Designing a minibinder against a rhodanese domain-containing protein

The target is a rhodanese domain-containing protein from Dikarya.

Target sequence: MANVSDLKYITVATLREWLKKGKSASNDKFAIVDVRDSDYAGGHIKGCLHFPSGNFYNSLSELKDTLVQRNARDVVIHCAMSQSRAPKAALTFMKETAGLEHPFRVWVLKGGFTKWVMEYGEDSEVTEDYDRRFWDDDY

Starting minibinder: MTKRERRDIAFMIADPLQVSLVDMERNPGPGTEEEIRLVREILERSERGLDREEFDELLRLYEEYKARQ

The two are predicted to dock like this:
């Protein structure tokens, strides 16, 4: 029975290695899904797909088609801290893709974009559109 | 306070409370219902911690949480 305690998590360090290698730990193609809403700012993980959580269920068909087209087997889902929106999105995604001929391994990125940008925000090999002024705007 | 500083403070508040929430939800006892509600609100507001009003409320709730310990 799938619930929040059954979710699988991936660390920012592991995902960074996947980005550097171009493949997951299973040697598969992977995708990163950022579900931030109005807080989608200050940068984002290189190559992520942006599917805001506020409309996530209604956009699931588009997301599934994109992942199948990319042959992505591993799907990493995150929000700002991956404490509410990303776990819920991951559960919804798992439930709505169960039994498909294209199986997915679903991961939640521990610490979300907050942990990512703290560690790798200024590394342009893995972070896109980093905005230092956005983060330092009181200087 | 910069967005960077608010982000970092919100994360420092939220990260250990997520563990505490899981523990409380698995082992509820007398009086934990109100603490669970308070911690859930703290975690929700921390996700919006870049917004100045949400951050101020996060800090107020966190002081309330600490006072209950």
């Amino acid at each position: 029975m799938a619930n929040v305690s059954d979710l699988k998590y991936i660390t920012v360090a592991t995902l960074r290695e996947w980005l550097k290698k171009g493949k997951s730990a299973s040697n598969d193609k992977f995708a990163i899904v950022d579900v931030r809403d109005s807080d989608y700012a200050g940068g984002h993980i290189k190559g992520c797909l942006h599917f805001p959580s506020g409309n996530f269920y209604n956009s699931l068909s588009e997301l599934k088609d994109t992942l199948v087209q990319r042959n992505a087997r591993d799907v990493v889902i995150h929000c700002a801290m991956s404490q509410s929106r990303a776990p819920k999105a991951a559960l919804t995604f798992m439930k709505e893709t169960a039994g498909l001929e294209h199986p997915f391994r679903v991961w939640v990125l521990k610490g979300g974009f907050t942990k990512w940008v703290m560690e790798y925000g200024e590394d342009s090999e893995v972070t896109e559109d980093y905005d230092r002024r956005f983060w330092d705007d009181d200087y | 306070m910069t967005k960077r500083e608010r982000r970092d403070i919100a994360f420092m508040i939220a990260d250990p409370l997520q563990v505490s929430l899981v523990d409380m939800e698995r082992n509820p006892g007398p009086g934990t219902e109100e603490e669970i509600r308070l911690v859930r609100e703290i975690l929700e507001r921390s996700e919006r911690g870049l917004d100045r009003e949400e951050f101020d409320e996060l800090l107020r709730l966190y002081e309330e949480y600490k006072a209950r310990q």

Every structure and binding outcome here is a computer prediction, not a measurement.

1. We begin with E5I, in the binder's first helix, where the glutamate makes no lasting contact with the target. The variant ranks far lower than the starting design, which remains the current lead. It cannot be placed reliably on the target, and the contacts do not explain why this position matters.

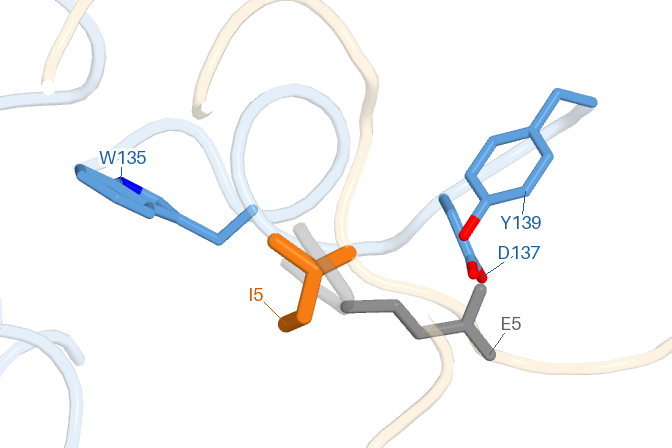
E5I beside target W135, D137 and Y139, with the old side chain in gray, the new one in orange and target residues in blue. Here and below, any dashes link polar atoms that lie close in one sampled model; a bond that most other predictions lack is treated as absent in the text.

2. Next come R6G, R7H, E47K and L50V together. Binder R6 grazes target D138, R7 rests on target T114, V117 and W135, and L50 lies against target F134 and W135. Binder E47 hydrogen-bonds to the target backbone at M81 and Q83 and forms a salt bridge with R85. Predicted binding is much weaker, and no dependable complex emerges. Putting a positive charge beside target R85 is a plausible cause, though any of the substitutions could contribute.

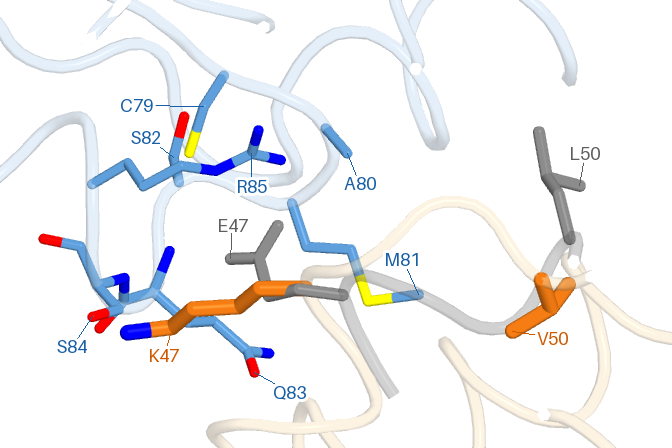
E47K and L50V, overlaid on the earlier design's pose, with target C79 through R85.

3. Now consider K3R and D15E, both in the first helix. Binder K3 leans on target F134 and W135 and pairs with D137, while D15 only brushes target Q83 and K110. The modelled interface improves, making this variant the current lead. R3 gives up the salt bridge but keeps the aromatic packing and adds hydrogen bonds to the backbone of target F134 and W135. Binder M1 gains a backbone bond to target Y139. Since E15 has no stable contact, arginine is the likelier contributor, although it is not tested alone.

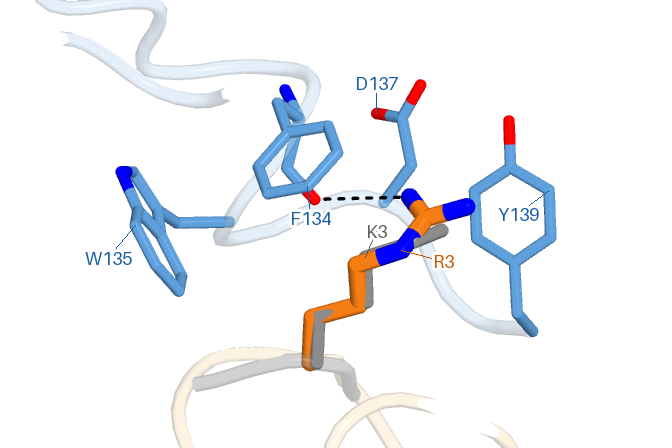
K3R with target F134, W135, D137 and Y139.

4. R3Y and R4H replace neighbouring binder arginines. R3 holds target F134 and W135, while R4 packs against target W135, hydrogen-bonds to Y130 and pairs with D136. The variant is predicted to bind far more weakly and finds no convincing position on the target. Shorter, largely uncharged rings probably suit this aromatic, acidic stretch poorly, but we cannot separate their effects.

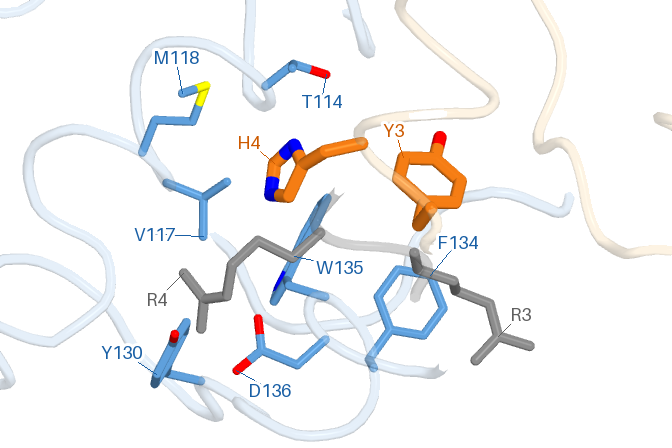
R3Y and R4H with target residues including Y130, F134, W135 and D136.

5. This variant combines R3K, A14Q, R37E and E47R. In the current lead, R3 sits on target F134 and W135, A14 skims target M81 and Q83, R37 has no regular partner, and E47 pairs with target R85. The modelled interface deteriorates sharply, leaving no trustworthy contacts to read. Lysine at binder position 3 is tolerated in the starting design, so suspicion falls more on the charge reversal at 47, again without proof.

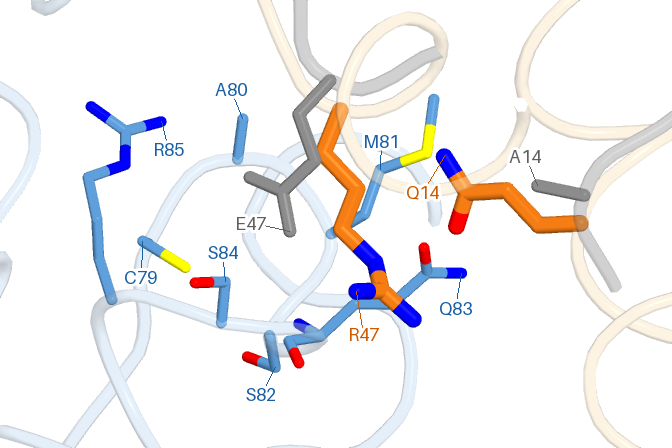
E47R and A14Q, overlaid on the earlier design's pose, with target C79 through R85.

6. Q18E alters a first-helix glutamine that lies against target Q83 and hydrogen-bonds to it. Predicted binding is essentially unchanged, and the current lead keeps Q18. Glutamate makes the same contacts, presumably because it has a similar shape and can also accept a hydrogen bond. Elsewhere, binder E47 gains a bond to the backbone of target S82, while M1 loses its bond to target Y139.

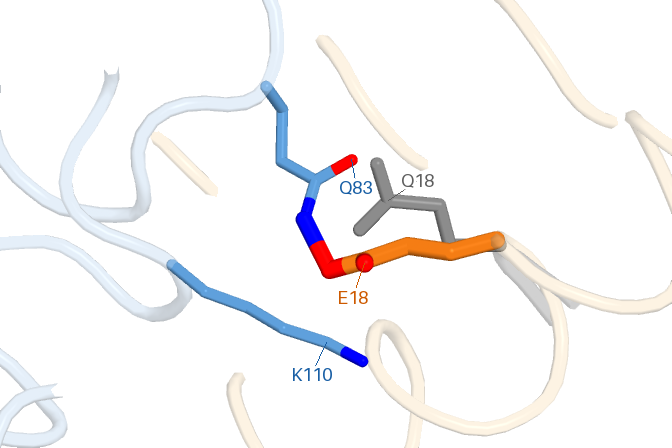
Q18E with target Q83 and K110.

7. Here Q18E returns alongside R3K, D8Y and E35A. Binder Q18 contacts target Q83, R3 contacts target F134 and W135, D8 just reaches target M118, and E35 has no consistent contact. The combination ranks far lower, with no reliable bound arrangement. Because K3 and E18 are each tolerated in other designs, the bulky Y8 or the loss of E35 may be responsible, though a combined effect is possible.

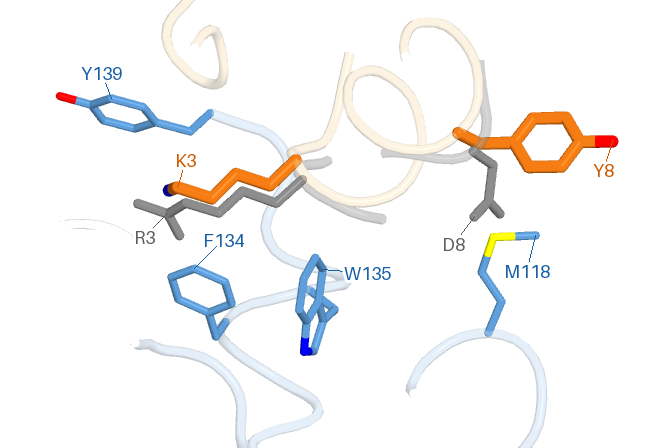
R3K and D8Y with target M118, F134, W135 and Y139.

8. E47D shortens the second-helix glutamate that pairs with target R85 and bonds to the backbone of M81 and Q83. This substitution is predicted to strengthen binding and is carried forward. Aspartate keeps the salt bridge, hydrogen-bonds to the backbone of target A80, M81 and R85, and nestles against C79, M81 and S84. The shorter side chain appears to seat its negative charge better among the loop's backbone NH groups. Nearby, binder E44 now touches target S84, while S46 stops packing against target M81.

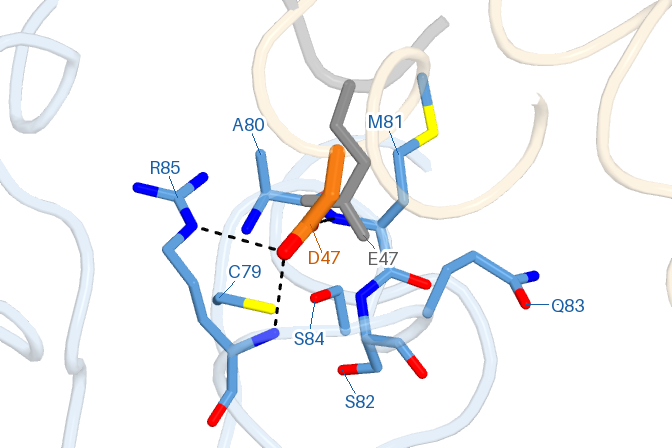
E47D with target C79 through R85.

9. F11L, A14S, E44T and L50I arrive together. Binder F11 covers target M81, T114, K115 and M118, and A14 lightly touches target Q83. Binder E44 meets target S84 and pairs with K88, while L50 rests on target F134 and W135. The variant ranks higher and becomes the current lead. L11 keeps the same partners, S14 hydrogen-bonds to target Q83, T44 trades the salt bridge for a hydrogen bond to target S84, and I50 contacts target D39 and F134. Binder E15 also pairs with target K115, and S46 bonds to target Q83. Small hydroxyl side chains seem to suit this polar loop, but the credit belongs to the set.

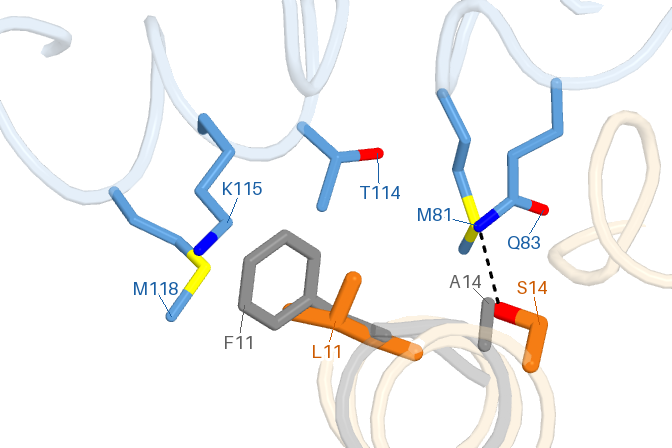
F11L and A14S with target M81, Q83, T114, K115 and M118.

10. Back at the binder's N-terminus, we have M1Q and R6K. M1 bonds through its backbone to target D138 and Y139, and R6 hydrogen-bonds to the backbone of Y139. The pair is predicted to weaken binding greatly. Q1 retains only the Y139 bond, and K6 scarcely reaches that residue. A looser hold on the target's tail is a reasonable explanation, since lysine lacks arginine's reach and broad hydrogen-bonding head.

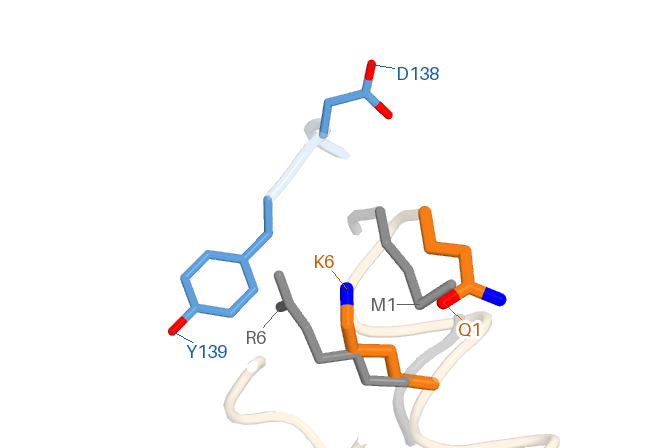
M1Q and R6K with target D138 and Y139.

11. S46T adds a methyl group to the second-helix serine that hydrogen-bonds to target Q83. Predicted binding is far weaker. The bond survives, but surrounding contacts shift: binder L11 leaves target K115, I50 leaves target D39, and D47 exchanges its backbone partner A80 for target S82. Perhaps the branched side chain nudges the helix out of its preferred seat, though these modest shifts do not fully explain so large a drop.

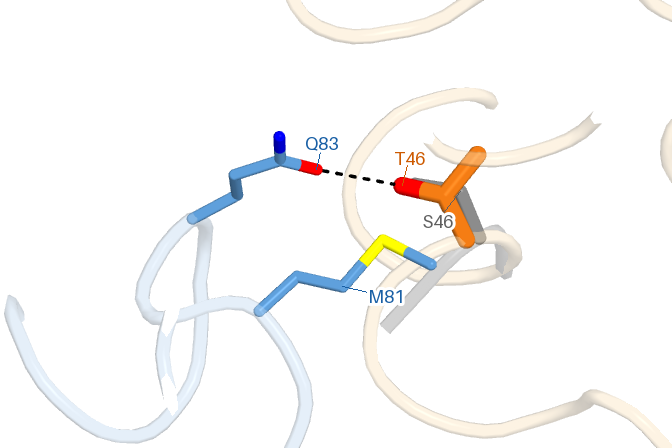
S46T with target M81 and Q83.

12. Now take L11Y with S46I. Binder L11 occupies the patch formed by target M81, T114, K115 and M118, and S46 bonds to target Q83. The modelled interface deteriorates markedly. Y11 touches the same patch, while I46, which has no hydroxyl, lies against target M81. The links from binder S14 to target Q83 and from E15 to target K115 disappear, suggesting that added bulk disturbs neighbouring polar contacts.

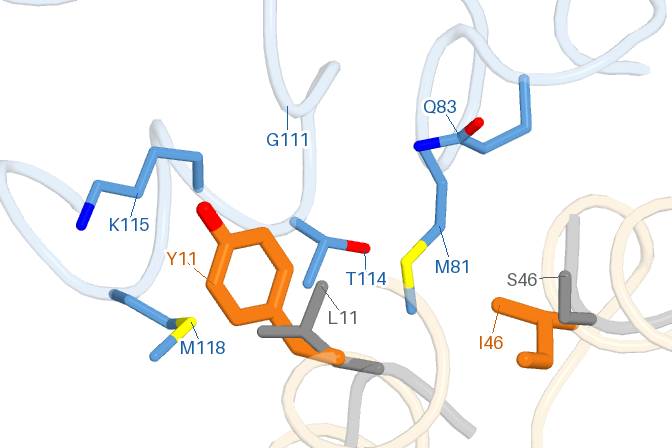
L11Y and S46I with target residues including M81, Q83, T114 and K115.

13. L11W and S46L replace the same leucine on the target's M81 patch and the same serine beside target Q83. This variant ranks far below the current lead. W11 reaches target G111 in place of T114, and L46 settles against target M81. Binder Q18 gains a bond to target Q83, but S14 and E15 again lose their polar links. Crowding is plausible, although either substitution could cause it.

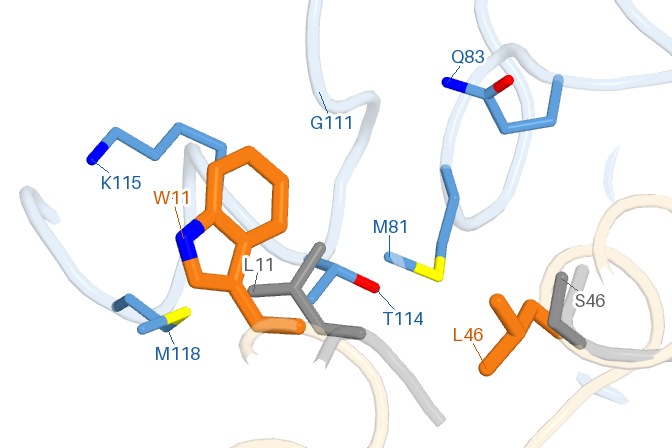
L11W and S46L with target residues including M81, Q83, G111 and M118.

14. The next variant carries M1Y, R4I, D8L and S46F. Beforehand, M1 bonds to target D138 and Y139, R4 engages target W135 and D136, D8 grazes target M118, and S46 bonds to target Q83. It is predicted to bind much more weakly. Y1 and F46 make only glancing contacts, and I4 keeps target W135 but loses the D136 salt bridge. L8 gains packing on target T114 and M118, and binder R3 pairs with target D137, yet these gains apparently cannot offset the lost polar interactions.

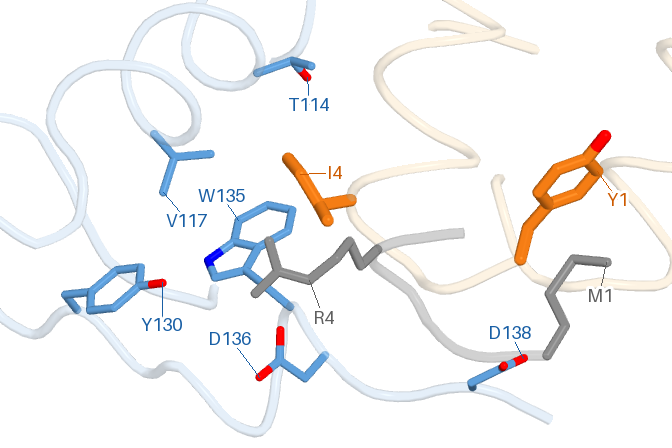
R4I and M1Y with target residues including Y130, W135, D136 and D138.

15. We turn to R6K, R7A, L11V and S46E. R6 bonds to target Y139, R7 lies across target T114, V117 and W135, L11 fills the target's M81 patch, and S46 bonds to target Q83. Together, the substitutions are predicted to weaken binding substantially. K6 and V11 hardly touch the target, A7 meets only target M118, and E46 rests on target M81. The shortened side chains probably leave the first helix underpacked, though replacing S46 could account for much of the loss.

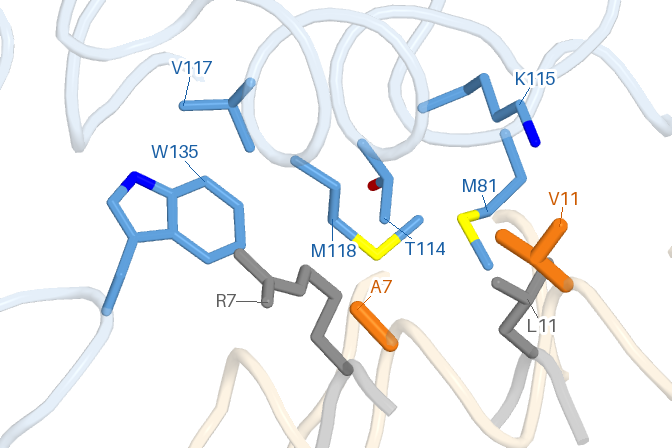
R7A and L11V with target residues including M81, T114, V117 and W135.

16. L11M and Q18Y both lie in the first helix, where L11 contacts target M81, T114, K115 and M118, and Q18 leans on target Q83. The variant is predicted to bind more tightly and takes over as the current lead. M11 fits against target M81, G111 and T114. Y18 hydrogen-bonds to target Y9 and packs against Y9, Q83 and P87, while binder V22 and E25 reach target N3, V4 and S5. This broader footprint may outweigh the loss of the binder's E15 salt bridge, S46 hydrogen bond and R7 contact with target W135. Neither substitution is tested alone.

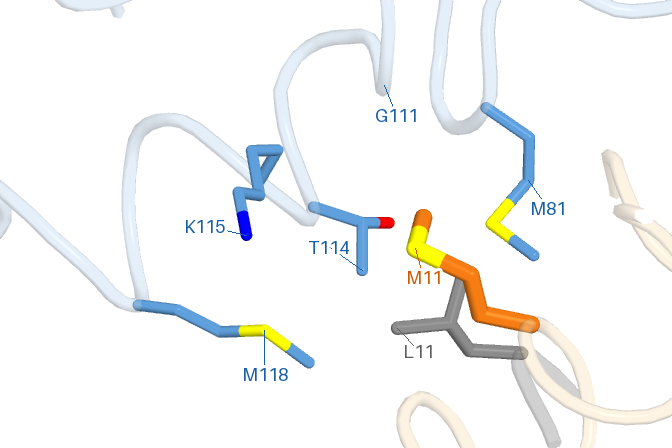
L11M with target M81, G111, T114, K115 and M118.

17. A10Q lengthens a first-helix alanine that only brushes target M81. The variant ranks about level with the current lead, so alanine stays. Glutamine makes the same faint contact, and binder I50 regains packing against target F134. The longer side chain seems to have room here but finds no new partner.

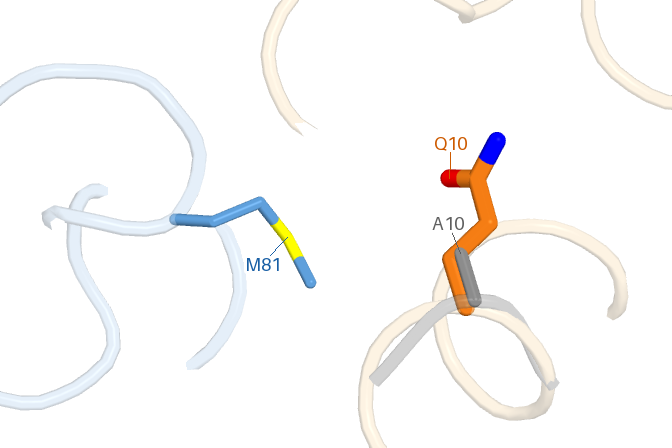
A10Q with target M81.

The best design overall is variant 16, which ranks far higher than the start and has a confidently predicted interface. Relative to the start, it carries K3R, F11M, A14S, D15E, Q18Y, E44T, E47D and L50I.

Final sequence: MTRRERRDIAMMISEPLYVSLVDMERNPGPGTEEEIRLVREILTRSDRGIDREEFDELLRLYEEYKARQ

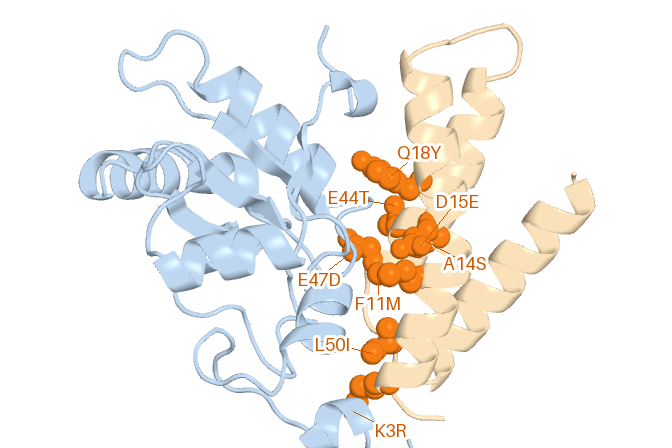
The whole final complex, with the target in pale blue, the binder in pale orange and side chains that differ from the start as orange spheres.

So what does this target want? Most clearly, the predictions favor a short acidic side chain at binder position 47, where aspartate meets the backbone of the target's C79 to R85 segment and pairs with R85. Around it, they favor small hydroxyl residues: serine at 46 and, on evidence from a combined variant, serine at 14 and threonine at 44, facing target Q83 and S84.

Along the target's aromatic, acidic tail, F134 to Y139, the favored binder keeps M1 and offers arginines at 3, 4 and 6, which together supply packing, backbone hydrogen bonds and a salt bridge. Further along the first helix, the predictions favor keeping R7 against target T114 and pairing a flexible hydrophobic methionine at 11, against target M81, with a tyrosine at 18 that reaches target Y9 and P87.

The predictions disfavor every larger residue tried at binder position 46, even threonine, and also isoleucine at 5, although E5 has no steady target contact. Positive charge at 47, rings at 3 and 4, lysine at 6, and tyrosine, tryptophan or valine at 11 also look best avoided, with the caution that each appears only alongside other substitutions.